# Designing a minibinder against Snurportin-1

The site on this fish (Teleostei) Snurportin-1 posed a problem of mixed chemistry. Its helical surface was crowded with lysines and arginines, with tyrosines and aliphatic side chains set among them, so a binder had to cover nonpolar patches while accommodating the positive charges beside them. Nothing was measured in a lab: the structures and every effect described here were computed.

Target sequence: MAFPAQDPYVLKASCKTYYETIRKTYRMNQEDNLQKKEDMIAARRRQRRRRLIKSRANVLQTEEERAIWTTVTVDMVSDEEDAILDGKPVWIVRPPERSTELSELCGVLQKRLDANQKYVLTHHARVGAERIDH

Starting binder, 83 residues: SMEELMEEILEVLEEGKGKLTVEEIKEKIYDVLDEHGLFYSEMVEQFITVLVLLYQNGLEEETKMAREDLREVIEKEQELLSQ

Folding the sequences together gives this model.
């Protein structure tokens, strides 16, 4: 929904209508809890991938790296699945099929992230490689 | 806590009004959710978008209602994920 910025009355009315539409959509989607949970789990996996792209973008160092990273989509980065290993929460890394070059870059960027204390404090330890093992 | 989360979101809205774009404010709110370890579904993203728009345009009653709705959606989603 587009909000024209030049007319304050139209903008305010559009915001109210948008809000009421979202509330109505939310209430109509209060259906089968099992299907909703499955949808949310899939959305969580996709959101983790989007967040991973953003985090890795923040530690790019060269123009070559930046050029490669501008082409990366959510389907090109690994899933991170919750698990317990030795009583500790971890993320099992599940890489997609992708080029060796991209897989190596993902590994390099992940090492840079793992050296950042703020990142480490807010993320589970990762188990698994950024490359597909065949 | 949920109270801390909702207060931090309000702080982002207050600090960003008149200074940041809608998209910049949304990104800061997503960072707050990430710091709390919270999943944010498309429904949460939609409520965040409208919350920023309502706040930026001075719609105080709708902003208050939207903050309550956002809290509810997040809480219900977290409960579902914990089952």
């Amino acid at each position: 929904m587009a909000f024209p910025a030049q007319d304050p009355y139209v903008l305010k009315a559009s915001c109210k209508t948008y809000y009421e539409t979202i509330r109505k959509t939310y209430r109509m989607n209060q259906e089968d809890n099992l299907q909703k949970k499955e949808d949310m789990i899939a959305a969580r996996r996709r959101q983790r991938r989007r967040r991973l792209i953003k985090s890795r973008a923040n530690v790019l160092q060269t123009e070559e790296e930046r050029a490669i990273w501008t082409t990366v989509t959510v389907d090109m980065v690994s899933d991170e699945e919750d698990a317990i290993l030795d009583g500790k929460p971890v993320w099992i890394v599940r890489p997609p099929e992708r080029s060796t070059e991209l897989s190596e870059l993902c590994g390099v960027l992940q090492k840079r992230l793992d050296a950042n204390q703020k990142y480490v404090l807010t993320h589970h330890a990762r188990v698994g490689a950024e490359r597909i093992d065949h | 806590s949920m109270e801390e989360l909702m207060e931090e979101i309000l702080e982002v809205l207050e600090e960003g009004k008149g200074k940041l774009t809608v998209e910049e404010i949304k990104e800061k709110i997503y960072d707050v959710l990430d710091e709390h370890g919270l999943f944010y579904s498309e429904m949460v993203e939609q409520f965040i978008t409208v919350l920023v728009l309502l706040y930026q345009n001075g719609l105080e009653e709708e902003t208050k209602m939207a903050r309550e709705d956002l809290r509810e959606v997040i809480e219900k989603e977290q409960e579902l994920l914990s089952q």

In the starting model, binder helices 3 and 4 lay along the target from L11 to M40, while helix 2 and the following loop reached target Q47 and R51. Each mutant was made from, and compared with, the parent sequence, meaning the best design up to that point. All substitutions were in the binder.

1. D69->N + L80->Q was far less likely to bind, by the model. In helix 4, D69 had hydrogen-bonded to target Y19 and formed a salt bridge with target R23, while L80 had rested against target K36 and M40. The mutant gave up both a charge and a nonpolar side chain, but with no reliable pose to inspect, neither could be singled out.

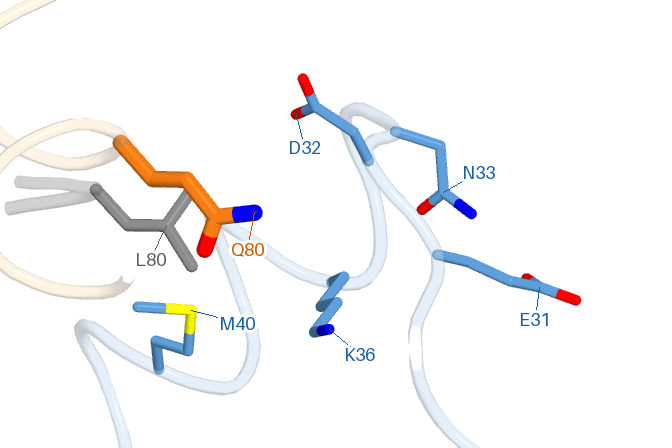
L80->Q near target N33, K36 and M40, with the old side chain in gray, the new one in orange and target residues in blue. Throughout, dashed lines are the polar contacts of just the one model drawn; the discussion ignores those that don't recur across predictions.

2. For M43->Y + E62->F + E77->F, the predicted effect was strongly negative. M43 in helix 3 had touched target Y26; in helix 4, E62 had paired with target K16 and E77 had lain against target M40. The model could not place the mutant with confidence. Crowding by the rings and loss of the salt bridge were both plausible causes.

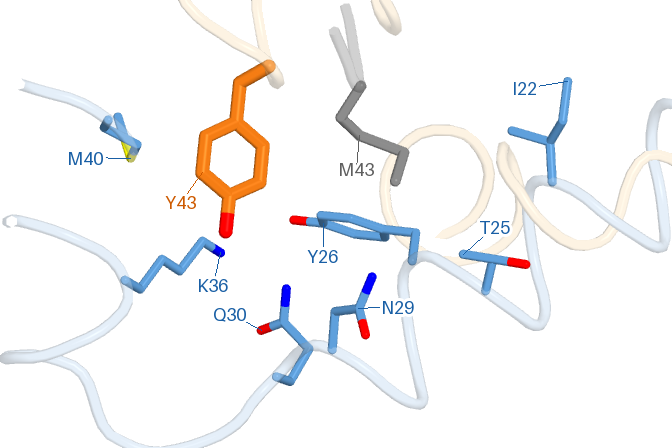
M43->Y, laid onto the parent's pose, near target I22, T25, Y26 and N29.

3. L80->V left computed binding about the same, and the parent sequence was kept. Valine still covered target M40 and touched target K37 in place of K36. A smaller hydrocarbon side chain apparently sufficed at this end of helix 4.

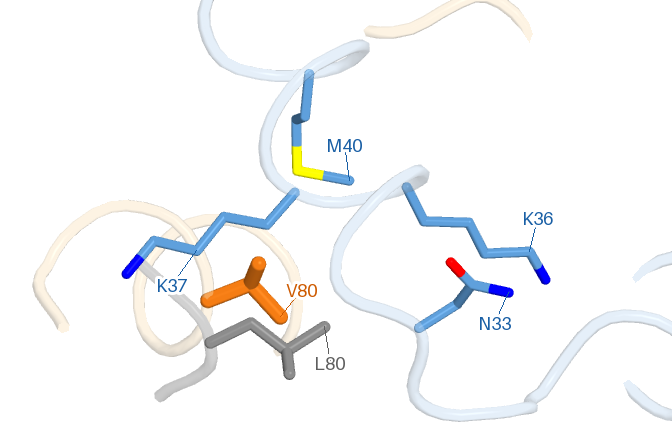
L80->V beside target N33, K36, K37 and M40.

4. Q46->K made no real difference to predicted binding and was not adopted. In helix 3, lysine lay against target I22 as glutamine had. Both have methylene groups behind a polar tip, which probably explained why either could make the contact.

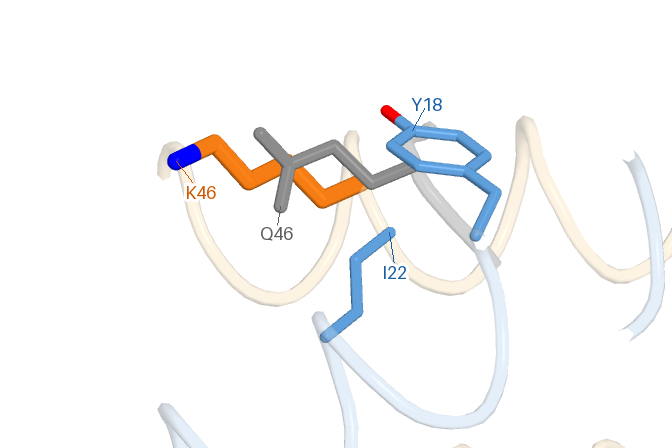
Q46->K beside target Y18 and I22.

5. N57->M was about as likely to bind as the parent sequence, by the model, and was set aside. At the end of helix 3, methionine kept asparagine's contact with target L11 and also reached target K12. The extra contact at this edge of the interface brought no evident benefit.

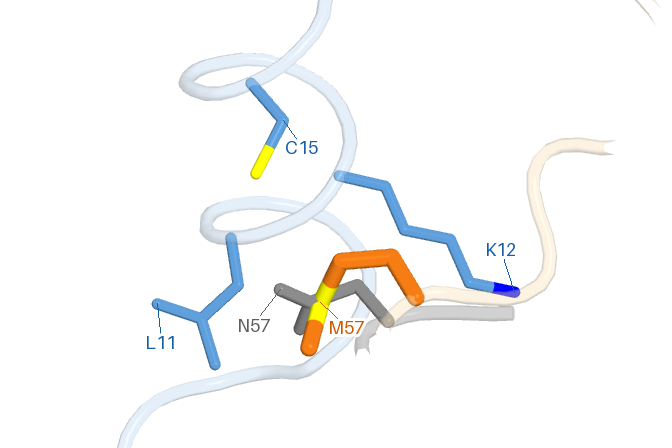
N57->M beside target L11, K12 and C15.

6. Q46->I + L80->E was a poorer predicted binder. Its pose was too uncertain to show what became of the contacts with target I22, K36 and M40. Isoleucine put a branched side chain at 46, and glutamate put a charge where leucine had covered the target's methionine; either might have been costly.

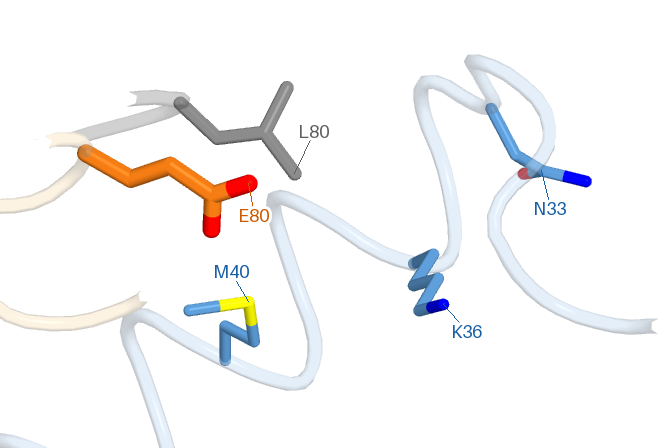
L80->E near target N33, K36 and M40.

7. Computed binding went down sharply with L54->I + E77->Y + L81->H. L54 in helix 3 had sat against target C15 and Y19, and both E77 and L81 had touched target M40. The mutant thus altered the packing at both ends of the helical interface. No dependable pose emerged to show which change mattered.

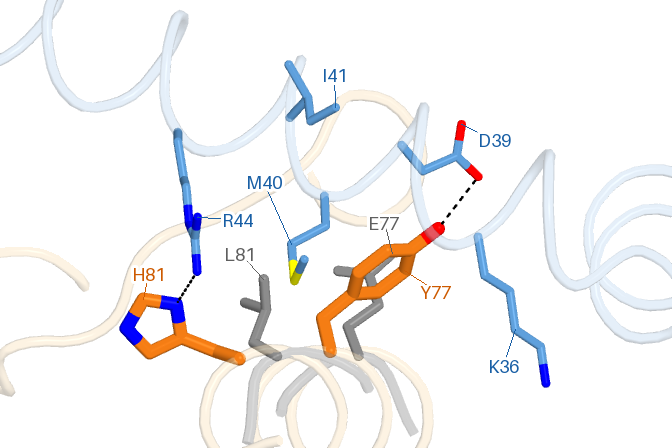
E77->Y and L81->H near target K36, M40, I41 and R44.

8. The predicted effect of F39->I + Y40->E was neutral, so the parent sequence stayed. In the loop after helix 2, F39 had covered target M40, A43 and R44, whereas I39 lay against target Q47, R48 and R51. E40 kept tyrosine's contact with target Q47, added a hydrogen bond to it and formed a salt bridge with target R51. The new interactions may have offset the lost aromatic packing.

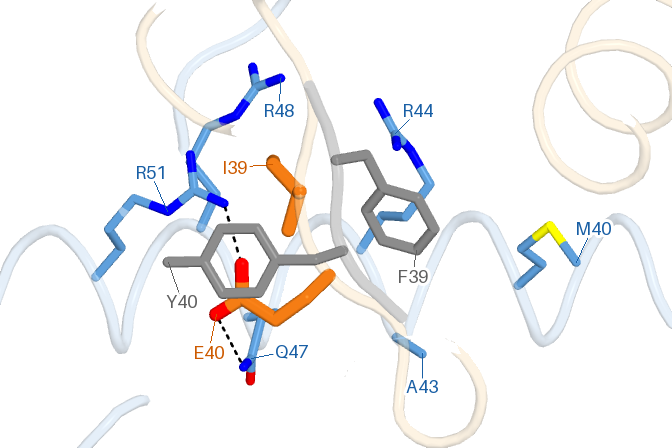
F39->I and Y40->E among target M40, A43, R44, Q47, R48 and R51.

9. D34->S + D69->A + E77->F was predicted to weaken binding greatly. D34 in helix 2 had touched target R51, and E77 target M40. As in mutant 1, the carboxylate that engaged target Y19 and R23 was gone and the pose was unreliable. That cast suspicion on the loss of D69, although E77->F had also appeared in mutant 2.

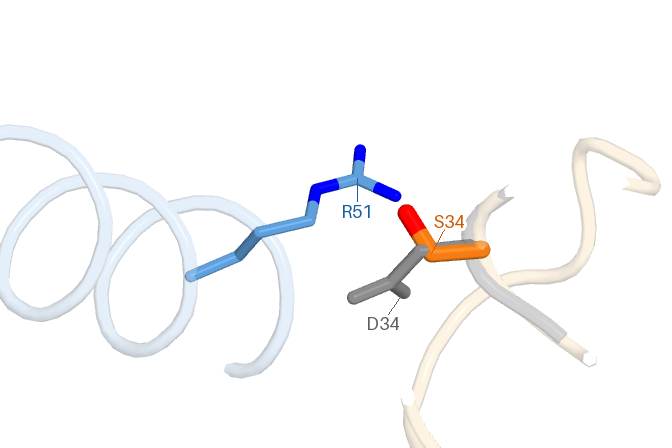
D34->S, laid onto the parent's pose, beside target R51.

10. E35->D + G37->F was a better predicted binder and became the parent sequence. Glycine had made no steady contact from the loop, but F37 lay against target W91, T122, H123 and H124, a patch whose rings offered natural partners for phenylalanine. The shorter acid at 35, in helix 2, exchanged a salt bridge with target K118 for one with target R51 and touched target T122. Binder D34 also gained hydrogen bonds to target Q47 and R51, and binder E72 paired with target R27. This mutant alone could not divide the credit between the substitutions.

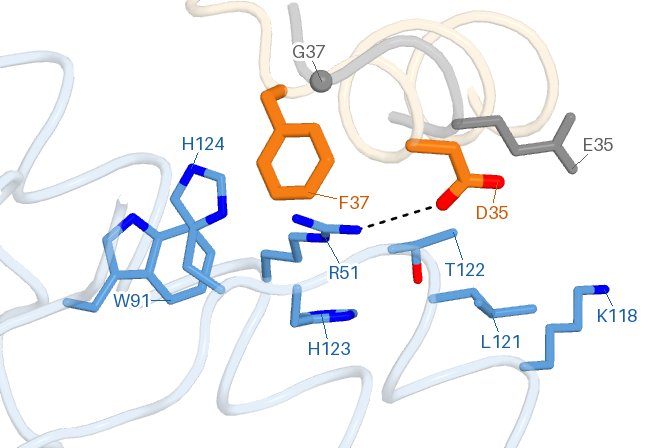
G37->F and E35->D among target R51, W91, K118, T122, H123 and H124.

11. D34->S was predicted to strengthen binding and was carried forward. Serine kept the packing and backbone hydrogen bond with target R51 but lost aspartate's hydrogen bond to target Q47. Binder L38 also lost a backbone hydrogen bond to that glutamine, while binder F39 came to rest against it. These contacts did not clearly explain the gain, but the result suggested that mutant 9 had suffered from its other substitutions.

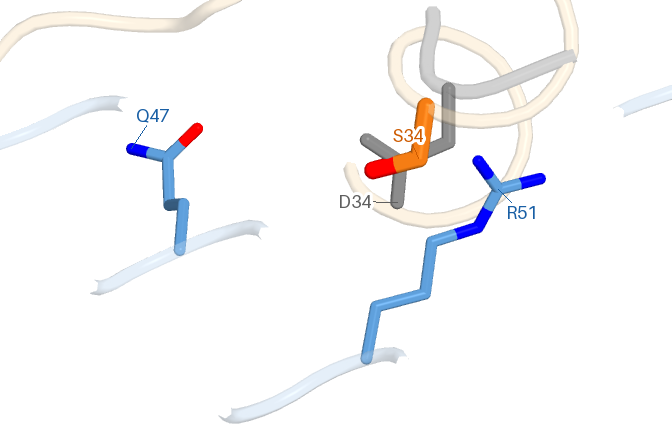
D34->S beside target Q47 and R51.

12. With S34->D + D35->E + F39->Y, computed binding fell steeply. D34 regained its hydrogen bond to target Q47. The longer E35 still touched target T122 but made no salt bridge with target R51, and Y39 covered target M40, A43 and R44 without touching Q47. Undoing the gain of mutant 11 probably contributed, while the shares of the lost salt bridge and the added hydroxyl remained unknown.

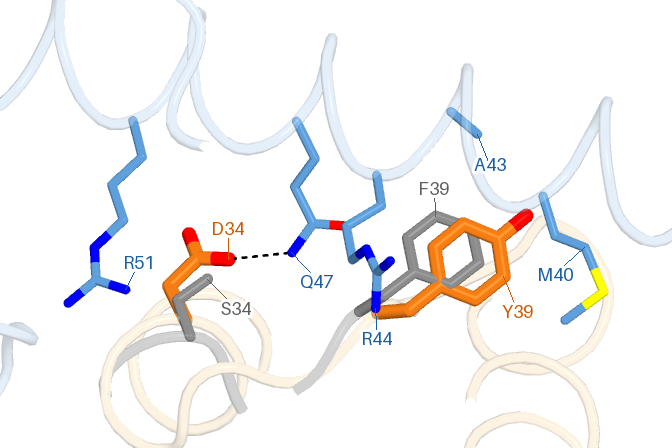
F39->Y and S34->D among target M40, A43, R44, Q47 and R51.

13. F37->G made a much poorer predicted binder. Without the ring, the position lost its hold on target T122, H123 and H124. Binder D35 also lost its salt bridge with target R51, and a new hydrogen bond from binder S34 to that arginine did not compensate. This single change isolated the value of F37, which seemed both to supply packing and to steady its neighbors.

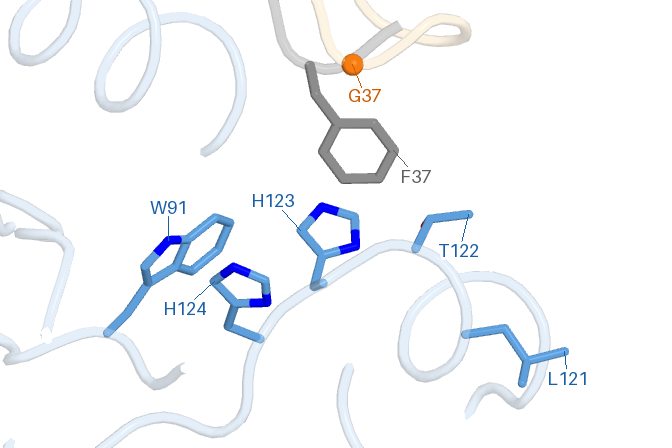
F37->G near target W91, T122, H123 and H124.

14. The predicted effect of Q46->K + E72->F was positive, and both substitutions entered the parent sequence. K46 kept the contact with target I22. In helix 4, E72 had only grazed target Y26, R27 and Q30, whereas F72 settled against the Y26 ring. Since Q46->K had been neutral in mutant 4, the aromatic contact was the likelier cause, though that comparison involved an earlier parent.

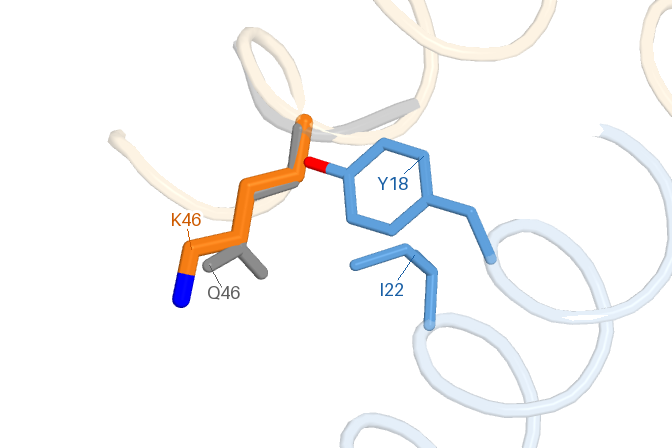
Q46->K next to target Y18 and I22.

15. By the model, F39->Y + L80->K was much less likely to bind, and it had no well-defined pose. Both original side chains had touched target M40. Tyrosine added a hydroxyl to the loop's contact, while lysine brought positive charge toward target K36 and K37. Repulsion was a reasonable guess, but F39->Y had also been part of the drop in mutant 12.

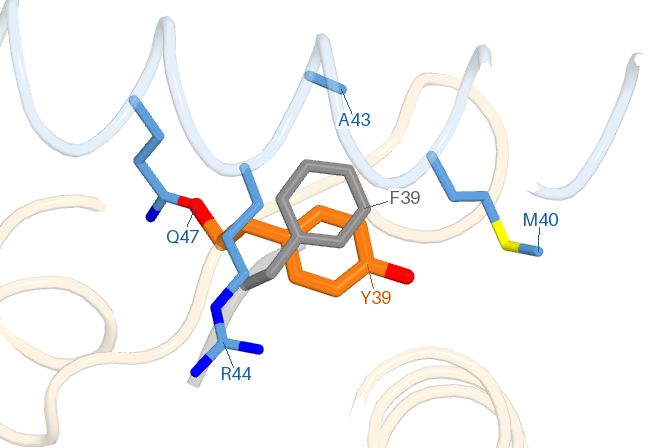
F39->Y near target M40, A43, R44 and Q47.

16. F47->L + F72->I was predicted to weaken binding. F47 in helix 3 had spanned target I22, R23 and Y26, but leucine reached only I22. I72 scarcely met target Y26. Both replacements were still hydrophobic, which suggested that the reach and flat face of a ring mattered at one or both positions.

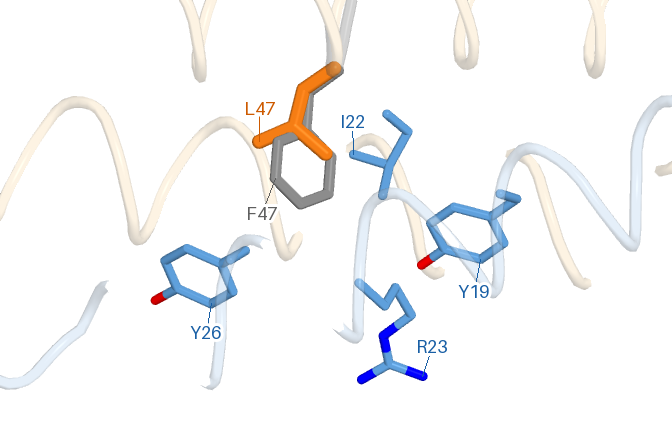
F47->L beside target Y19, I22, R23 and Y26.

17. Computed binding went up with M65->W + R67->K + L80->I, all in helix 4, and this mutant became the parent sequence. W65 kept methionine's packing and backbone hydrogen bond with target Y19, now with a broad ring. I80 added target N33 to leucine's contacts with target K36, K37 and M40. Neither residue at 67 made a steady contact. Elsewhere, binder M43, V50 and D69 gained packing against target T25, I22 and Y19, respectively, while binder E62 lost packing against target K16. A closer overall fit may have helped, but no single substitution could be credited.

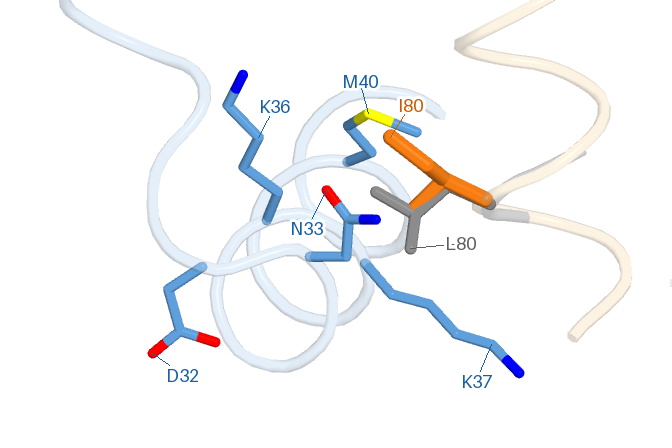
L80->I beside target N33, K36, K37 and M40.

18. F37->G, made in this newer parent, had a strongly negative predicted effect. Where phenylalanine had covered target T122, H123 and H124, glycine only brushed T122. Binder S34 lost its backbone hydrogen bond to target R51, and binder M43 its contact with target T25. Neither a new salt bridge from binder D31 to target R51 nor the improved helices made up for the missing ring.

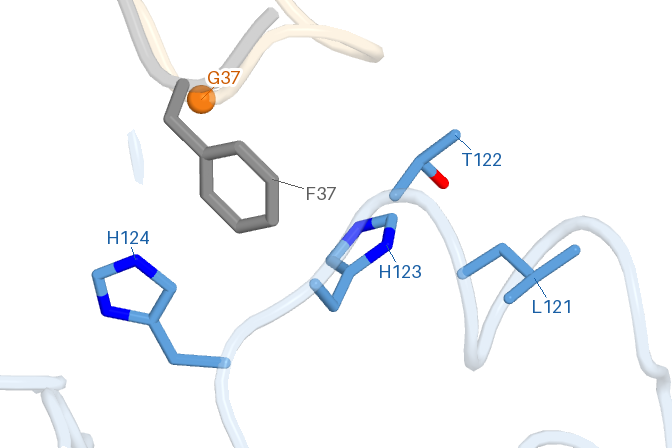
F37->G near target L121, T122, H123 and H124.

19. I80->E was predicted to weaken binding severely. Glutamate formed a salt bridge with target K36 but gave up isoleucine's packing against target N33, K36, K37 and M40. Binder E62 regained packing against target K16, yet binder D35, F39 and Y40 lost contacts with target T122, M40 and Q47, respectively. Despite the nearby lysines, position 80 appeared to need hydrocarbon more than a complementary charge, consistent with the tolerated valine and the declines in mutants carrying Q, E or K there.

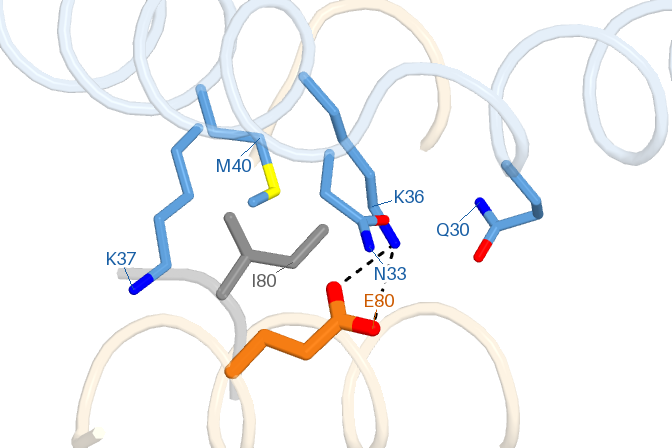
I80->E beside target N33, K36, K37 and M40.

The best design was mutant 17, a far better predicted binder than the start, with a confidently modelled interface. It carried D34->S + E35->D + G37->F + Q46->K + M65->W + R67->K + E72->F + L80->I.

Final sequence: SMEELMEEILEVLEEGKGKLTVEEIKEKIYDVLSDHFLFYSEMVEKFITVLVLLYQNGLEEETKWAKEDLRFVIEKEQEILSQ

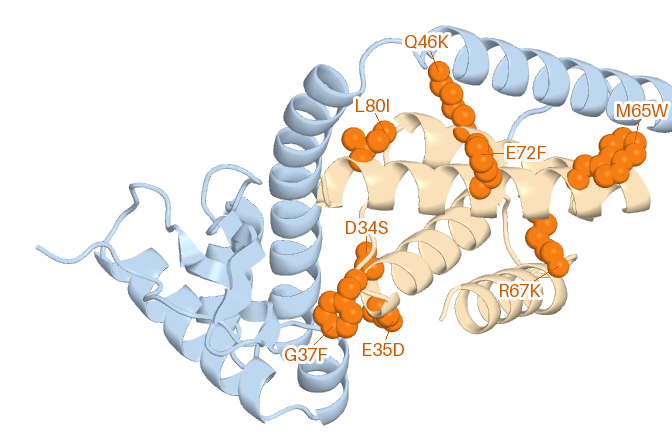
The final complex, with the target in pale blue, the binder in pale orange and the side chains that differ from the start as orange spheres.

The predictions favored nonpolar packing spread along this basic site. The best-supported positions were binder 37, with phenylalanine against target T122, H123 and H124, and binder 80, with an aliphatic side chain against target M40 and the neighboring lysines. At binder 34, serine was preferred to aspartate.

In the middle of the interface, the favored design placed F47 and F72 against target Y26, W65 against target Y19, and V50, L53 and L54 over target C15, Y18, Y19 and I22. In the loop, F39 covered target M40, A43, R44 and Q47. Binder acids met specific partners: D31 with target K54, D35 with R51, E62 with K16, and D69 with R23 and Y19. None of these binder residues was tested alone, so their individual weights were less certain. Positions 46 and 57 tolerated lysine and methionine, respectively.

The predictions argued most directly against glycine at 37 and glutamate at 80. With evidence only from combined substitutions, they also discouraged other polar residues at 80, removing the D69 carboxylate, tyrosine at 39, aromatics at 77, and replacing both F47 and F72 with aliphatic side chains.